Student: How does this minibinder sit on its target, a helix-turn-helix domain-containing protein from Exiguobacterium?

Target: METMGDRIRMLRTETGMTQVAVAKRLQVKPTTYNSWERNASMPKHEKVLELADLFETTLDYMYGRTKDRRVTLDEYKMEQMVDNKILRILGLSKEEVAALSKKDFDRIIDYTKLVIQAHENELKNKDTD

Starting binder: DDELEKYFDKQAKKIEKAGKQLRKEVKKNPNSEKARRLLEKFITYLLIFEVLRPRYRKRGGVFPPKTAKSWIKILDEHADVIEEIAREFKN

Predicted complex (target, then binder):
């Protein structure tokens, strides 16, 4: 039977973070965090919320109500990804890509959302067959 | 070894090269319609790439192999910009 600790360990391993790194982010002792992964203790609901946020998953997945790890991607998170990662990859500032208007960025985000939703709908249909 | 990790590693190298080429053109010709169009396409590809990467990367076998194939298909459908950048700025 899969436990919350098993899900937390799986999520952490997939991010590539160490137990110490996650514990630091949550402001808990590494031994406390380790006990959660081993199912020796349970995180309080407040810490479950922080874990779900950190690992970009849902409370339903954390509590074992679904096997679907999907977090709903919204415009805010995609805007942060553009600003914090994609422009860094390009080595360009927001000002240097001024040829792209706010409307252009909104279109990019909307299109990406549709592509991801279509892909996930395709996967859901195959799983239900 | 993970087929998706190998795919992402190979694509990351191509992305880095294309990004350098596109950055030079944007700085040389910041209001070019060609630069604008390629920026839009490349940012779209990168956003799809980076959004999908953590969702499917090493999720403990939750996503079967045909899920990985669907990922690669979507990325490949949007990857033509990488070759377009290489063609346009290969002087």

Tutor: Its second helix lays I43, L47 and V51 along a hydrophobic target surface that includes M81, I86 and I108. Its first helix meets the target loop at G91 and L92, and its third reaches target Y111 and H119. All structures and effects here are a model's predictions, plausible but unmeasured.

Student: What happens with binder swaps L39->E and H78->T?

Tutor: They are predicted to destabilize the complex greatly, leaving no reliable pose. L39 touched target V97 and L100, while H78 hydrogen-bonded to target Y111. A charge among hydrophobic groups or a shortened reach could be responsible.

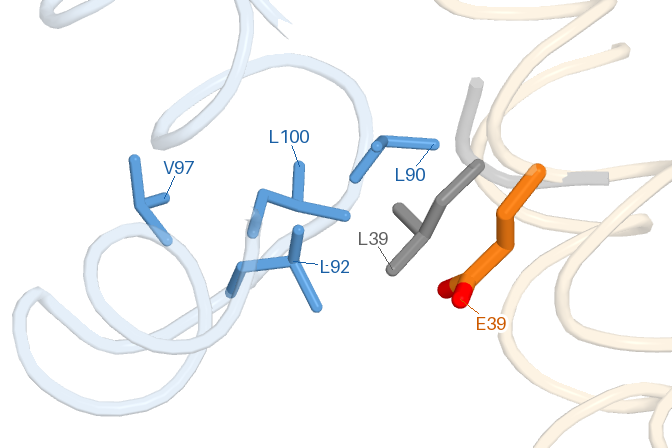
Binder L39->E is shown near target V97 and L100, with the old side chain gray, the new orange and target residues blue. These views use one predicted model apiece and draw its polar contacts as dashes; only those that persist from model to model count as bonds in the text.

Student: And L52->Y with P54->M?

Tutor: This mutant is predicted to stabilize the complex and becomes the current lead. Y52 keeps leucine's contact with target I116 and adds a hydrogen bond to target H119. M54 reaches target M81, where proline had no steady partner. Removing proline may also steady the second helix, but the swaps' contributions cannot be separated.

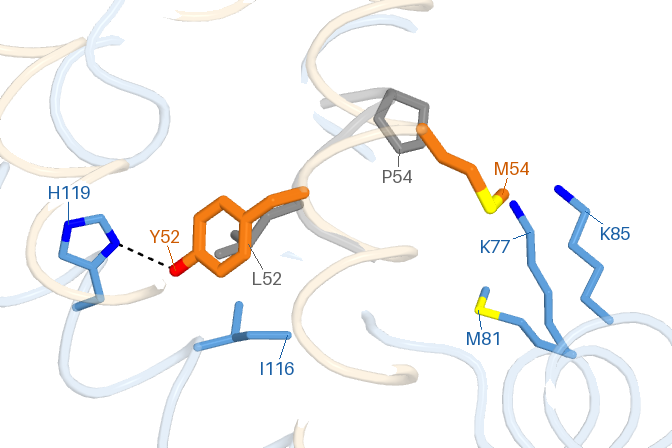
Binder L52->Y and P54->M appear near target M81, I116 and H119, with the old binder overlaid on the new pose.

Student: What about R23->I and P64->E?

Tutor: Strong destabilization is predicted. I23 loses arginine's contact with target G91, and binder V26 and K27 leave target L92. In the binder's loop, E64 trades contact with target T18 for possible repulsion from target D127.

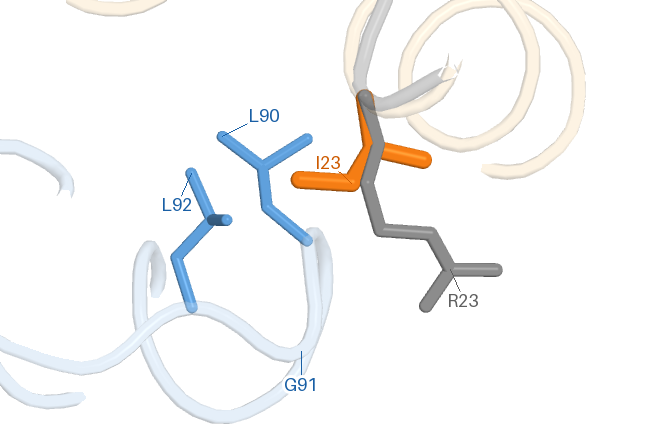
Binder R23->I is shown beside target L90, G91 and L92.

Student: F42->E with R59->D?

Tutor: These are predicted to destabilize the complex severely, and no dependable pose emerges. F42 lay against target L90, and R59 hydrogen-bonded to the target's T15 backbone. Acids probably replace neither role well.

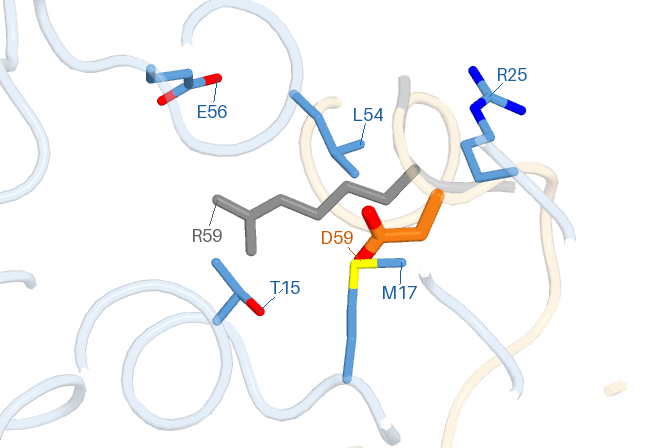
Binder R59->D is overlaid on the earlier pose near target T15, M17 and L54.

Student: How do K27->R, R36->K and I74->L fare?

Tutor: Together they are predicted to stabilize the complex, and all enter the current lead. R27 still touches target L92, adding a hydrogen bond to the target's G91 backbone and a salt bridge to its E96. K36 exchanges arginine's closeness to positive target R107 for a salt bridge with target D104. L74 keeps isoleucine's partners, so better charge pairing is a plausible explanation.

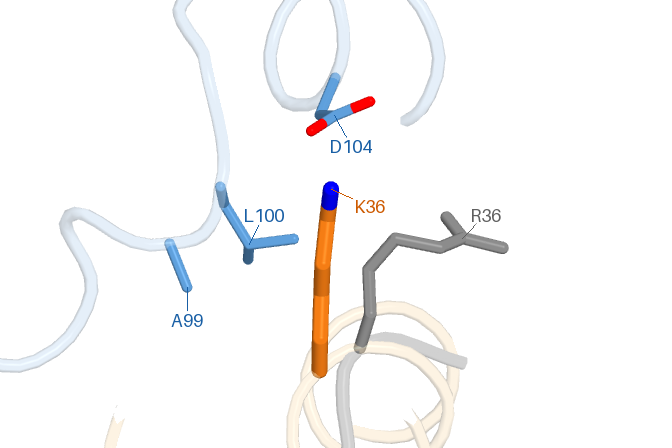
Binder R36->K is shown near target A99, L100 and D104.

Student: F42->Y and M54->R?

Tutor: The prediction is destabilization. Both positions keep their partners, target L90 and M81, but R54 nears positive target K77 while pairing with target E56. Binder I43 and L46 also lose target L90, which may outweigh the new salt bridge.

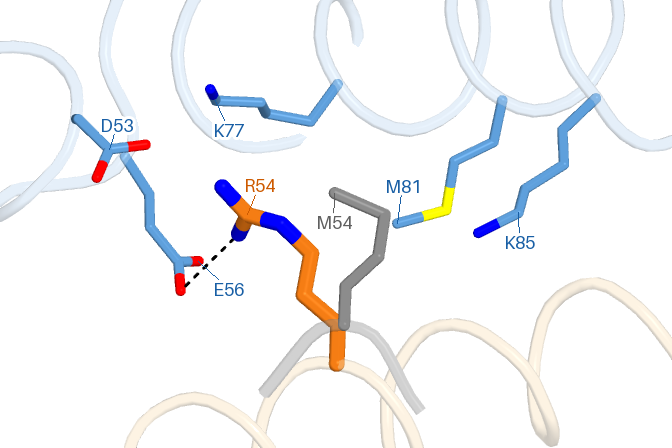
Binder R54, from M54->R, appears near target E56, K77 and M81.

Student: What of R27->E, L46->V and G60->Y?

Tutor: They are predicted to destabilize the complex. E27 loses all of arginine's contacts, as might be expected near negative target E96. The shorter V46 keeps target I86 but loses L90, and Y60 finds no lasting partner.

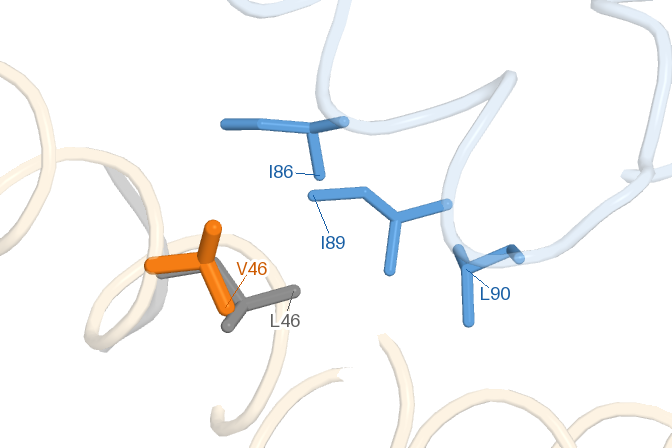
Binder L46->V is shown beside target I86, I89 and L90.

Student: K36->R, L47->A and L74->Y?

Tutor: A large destabilization is expected. L47 touched target M78, M81, V82, I109 and T112; alanine reaches only T112, probably leaving a cavity. R36 loses the salt bridge to target D104, though Y74 gains a hydrogen bond to the target's V115 backbone.

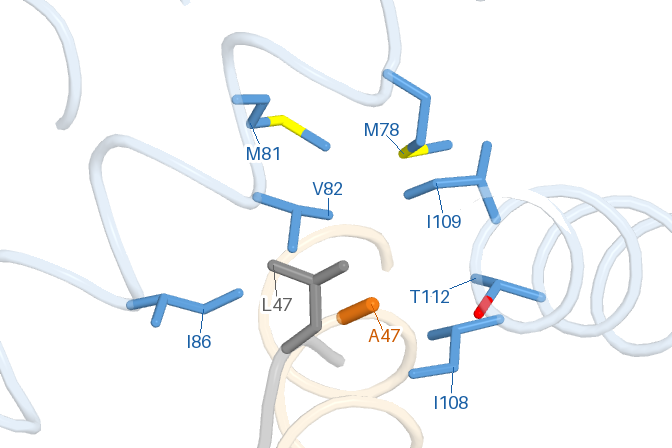
Binder L47->A appears among target M81, V82, I109 and T112.

Student: And E40->R, L47->F and E50->D?

Tutor: This mutant is predicted to destabilize the complex greatly. R40 loses the salt bridge to target R107, and binder K36 loses its own to target D104. D50 leaves target I86 and I89 to pair with K85. F47 retains leucine's partners, so its contacts reveal no obvious fault.

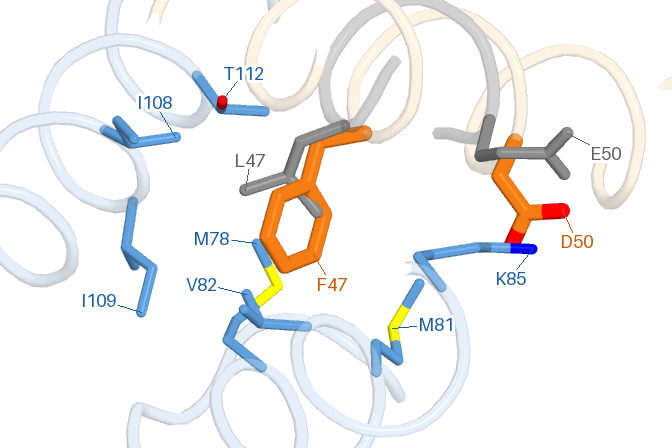
Binder L47->F and E50->D are shown near target M81, K85 and I109.

Student: R57->F, S70->T and L74->I?

Tutor: These should destabilize the complex, by prediction. Binder positions 70 and 52 lose their hydrogen bonds to target H119, and I74 loses target V115. Branching near the backbone may disturb the third helix's fit. F57 gains only a backbone hydrogen bond to target R25.

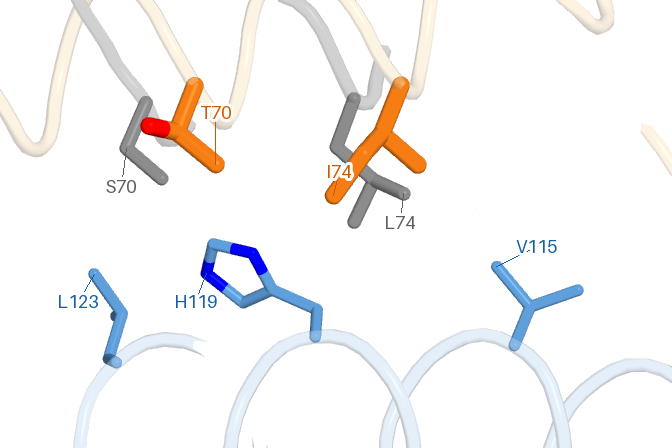
Binder L74->I and S70->T appear beside target V115, H119 and L123.

Student: What about R27->F with L47->F?

Tutor: The pair is predicted to destabilize the complex sharply. F27 touches target L92 but cannot make arginine's polar bonds. F47 gains target I108 while losing M78 and M81, and binder I43 leaves target I86 and L90, suggesting disturbed packing.

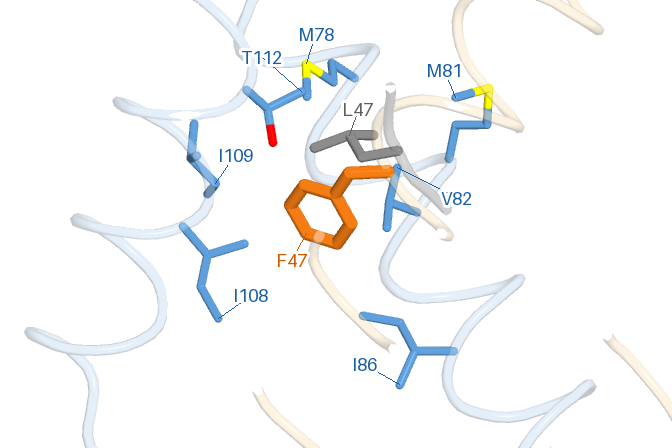
Binder L47->F is shown among target M78, M81, V82 and I108.

Student: K36->M, I43->L and M54->F?

Tutor: Here the model predicts strong destabilization. Neutral M36 loses the salt bridge to target D104. L43 abandons target I86 and L90 for F105, and F54 moves from target M81 to V71. Staying hydrophobic does not guarantee the same fit.

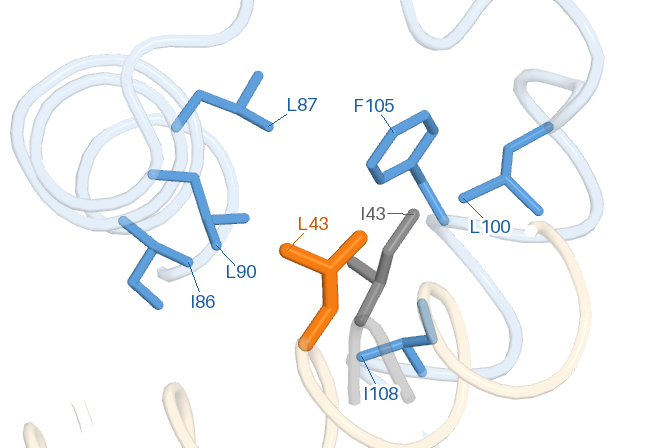
Binder I43->L appears near target I86, L90, F105 and I108.

Student: L39->E, K66->Y and H78->L?

Tutor: They are predicted to destabilize the complex greatly, with no trustworthy pose. K66 had no steady partner. Charge beside target V97, or losing histidine's hydrogen bond to target Y111, is again the likelier cause.

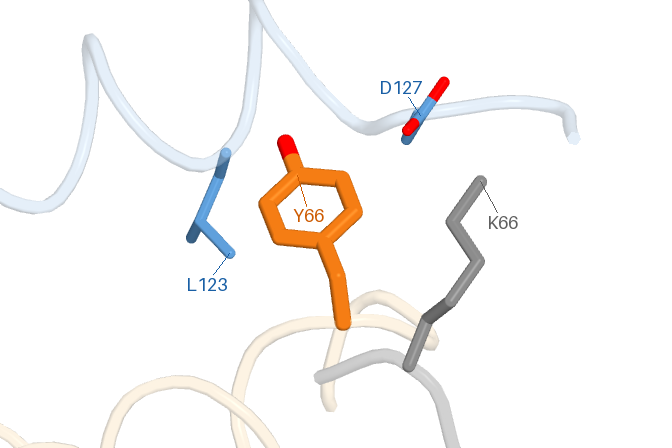
Binder K66->Y is shown with target L123 and D127.

Student: How about L46->Y, E50->D and H78->Y?

Tutor: Destabilization is predicted, and the pose shifts. Y46 trades target L90 for K85 and I89, D50 gives up its packing to pair with target K85, and Y78 preserves the bond to target Y111. Binder L47 and I48 lose target T112, perhaps loosening the center.

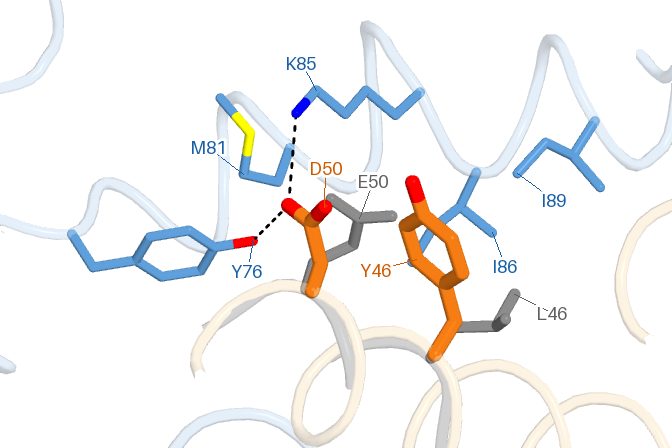
Binder E50->D and L46->Y appear near target K85, I86 and I89, with the old binder overlaid on the new pose.

Student: R23->L and R59->E?

Tutor: This pair is predicted to destabilize the complex markedly. Leucine's side chain cannot replace arginine's hydrogen bond to the target's L90 backbone, and E59 loses target T15, M17 and L54. Two separate edges probably loosen together.

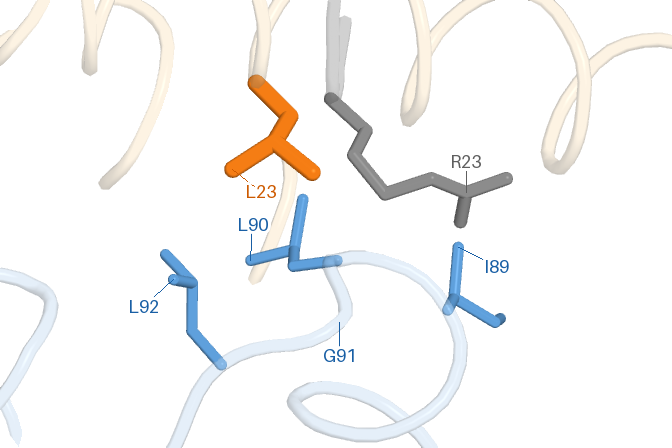
Binder R23->L is shown beside target L90, G91 and L92.

Student: R23->V, L47->I and L74->S?

Tutor: Severe destabilization is predicted, without a credible pose. Plausibly, valine forfeits the bond to target L90, isoleucine reshapes the central packing, and serine is too small and polar to cover target V115.

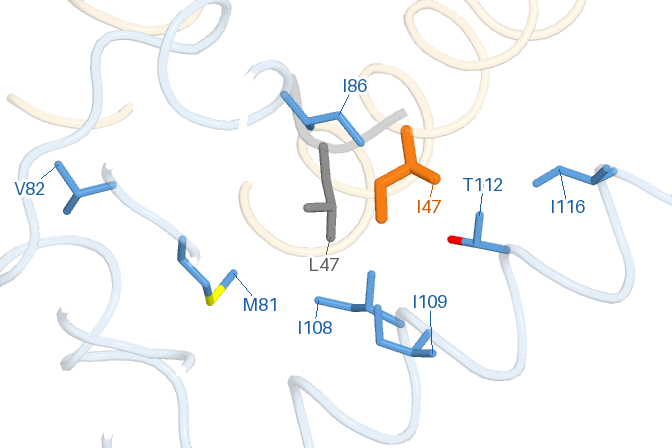
Binder L47->I appears among target M81, V82, I109 and T112.

Student: Which design comes out best?

Tutor: The current lead, carrying K27->R, R36->K, L52->Y, P54->M and I74->L. Together these are predicted to stabilize the complex greatly relative to the start.

Its sequence: DDELEKYFDKQAKKIEKAGKQLRKEVRKNPNSEKAKRLLEKFITYLLIFEVYRMRYRKRGGVFPPKTAKSWIKLLDEHADVIEEIAREFKN

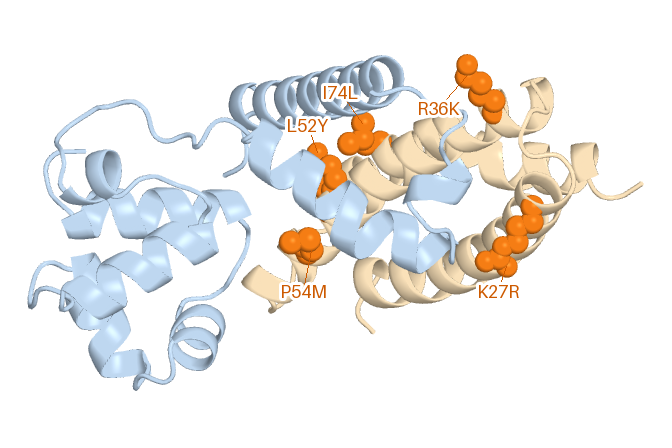
The whole final complex shows the target in pale blue, the binder in pale orange and the changed side chains as orange spheres.

Student: What does this target want from a binder?

Tutor: The predictions favor a fitted hydrophobic second helix, with binder L39, F42, I43, L46, L47 and M54 covering the target's nonpolar surface. Around it they favor long, positive side chains: R23 and R27 at the target loop, K36 beside target D104, and R59 near target T15. Binder E40 pairs with target R107. Binder Y52, S70 and H78 supply hydrogen bonds to target H119 and Y111, while L74 covers target V115.

They disfavor mutants that put acids at hydrophobic positions, reverse those charges, remove binder R23, or reshape binder I43 and L47. Every mutant combines swaps, so each single-position preference remains an inference.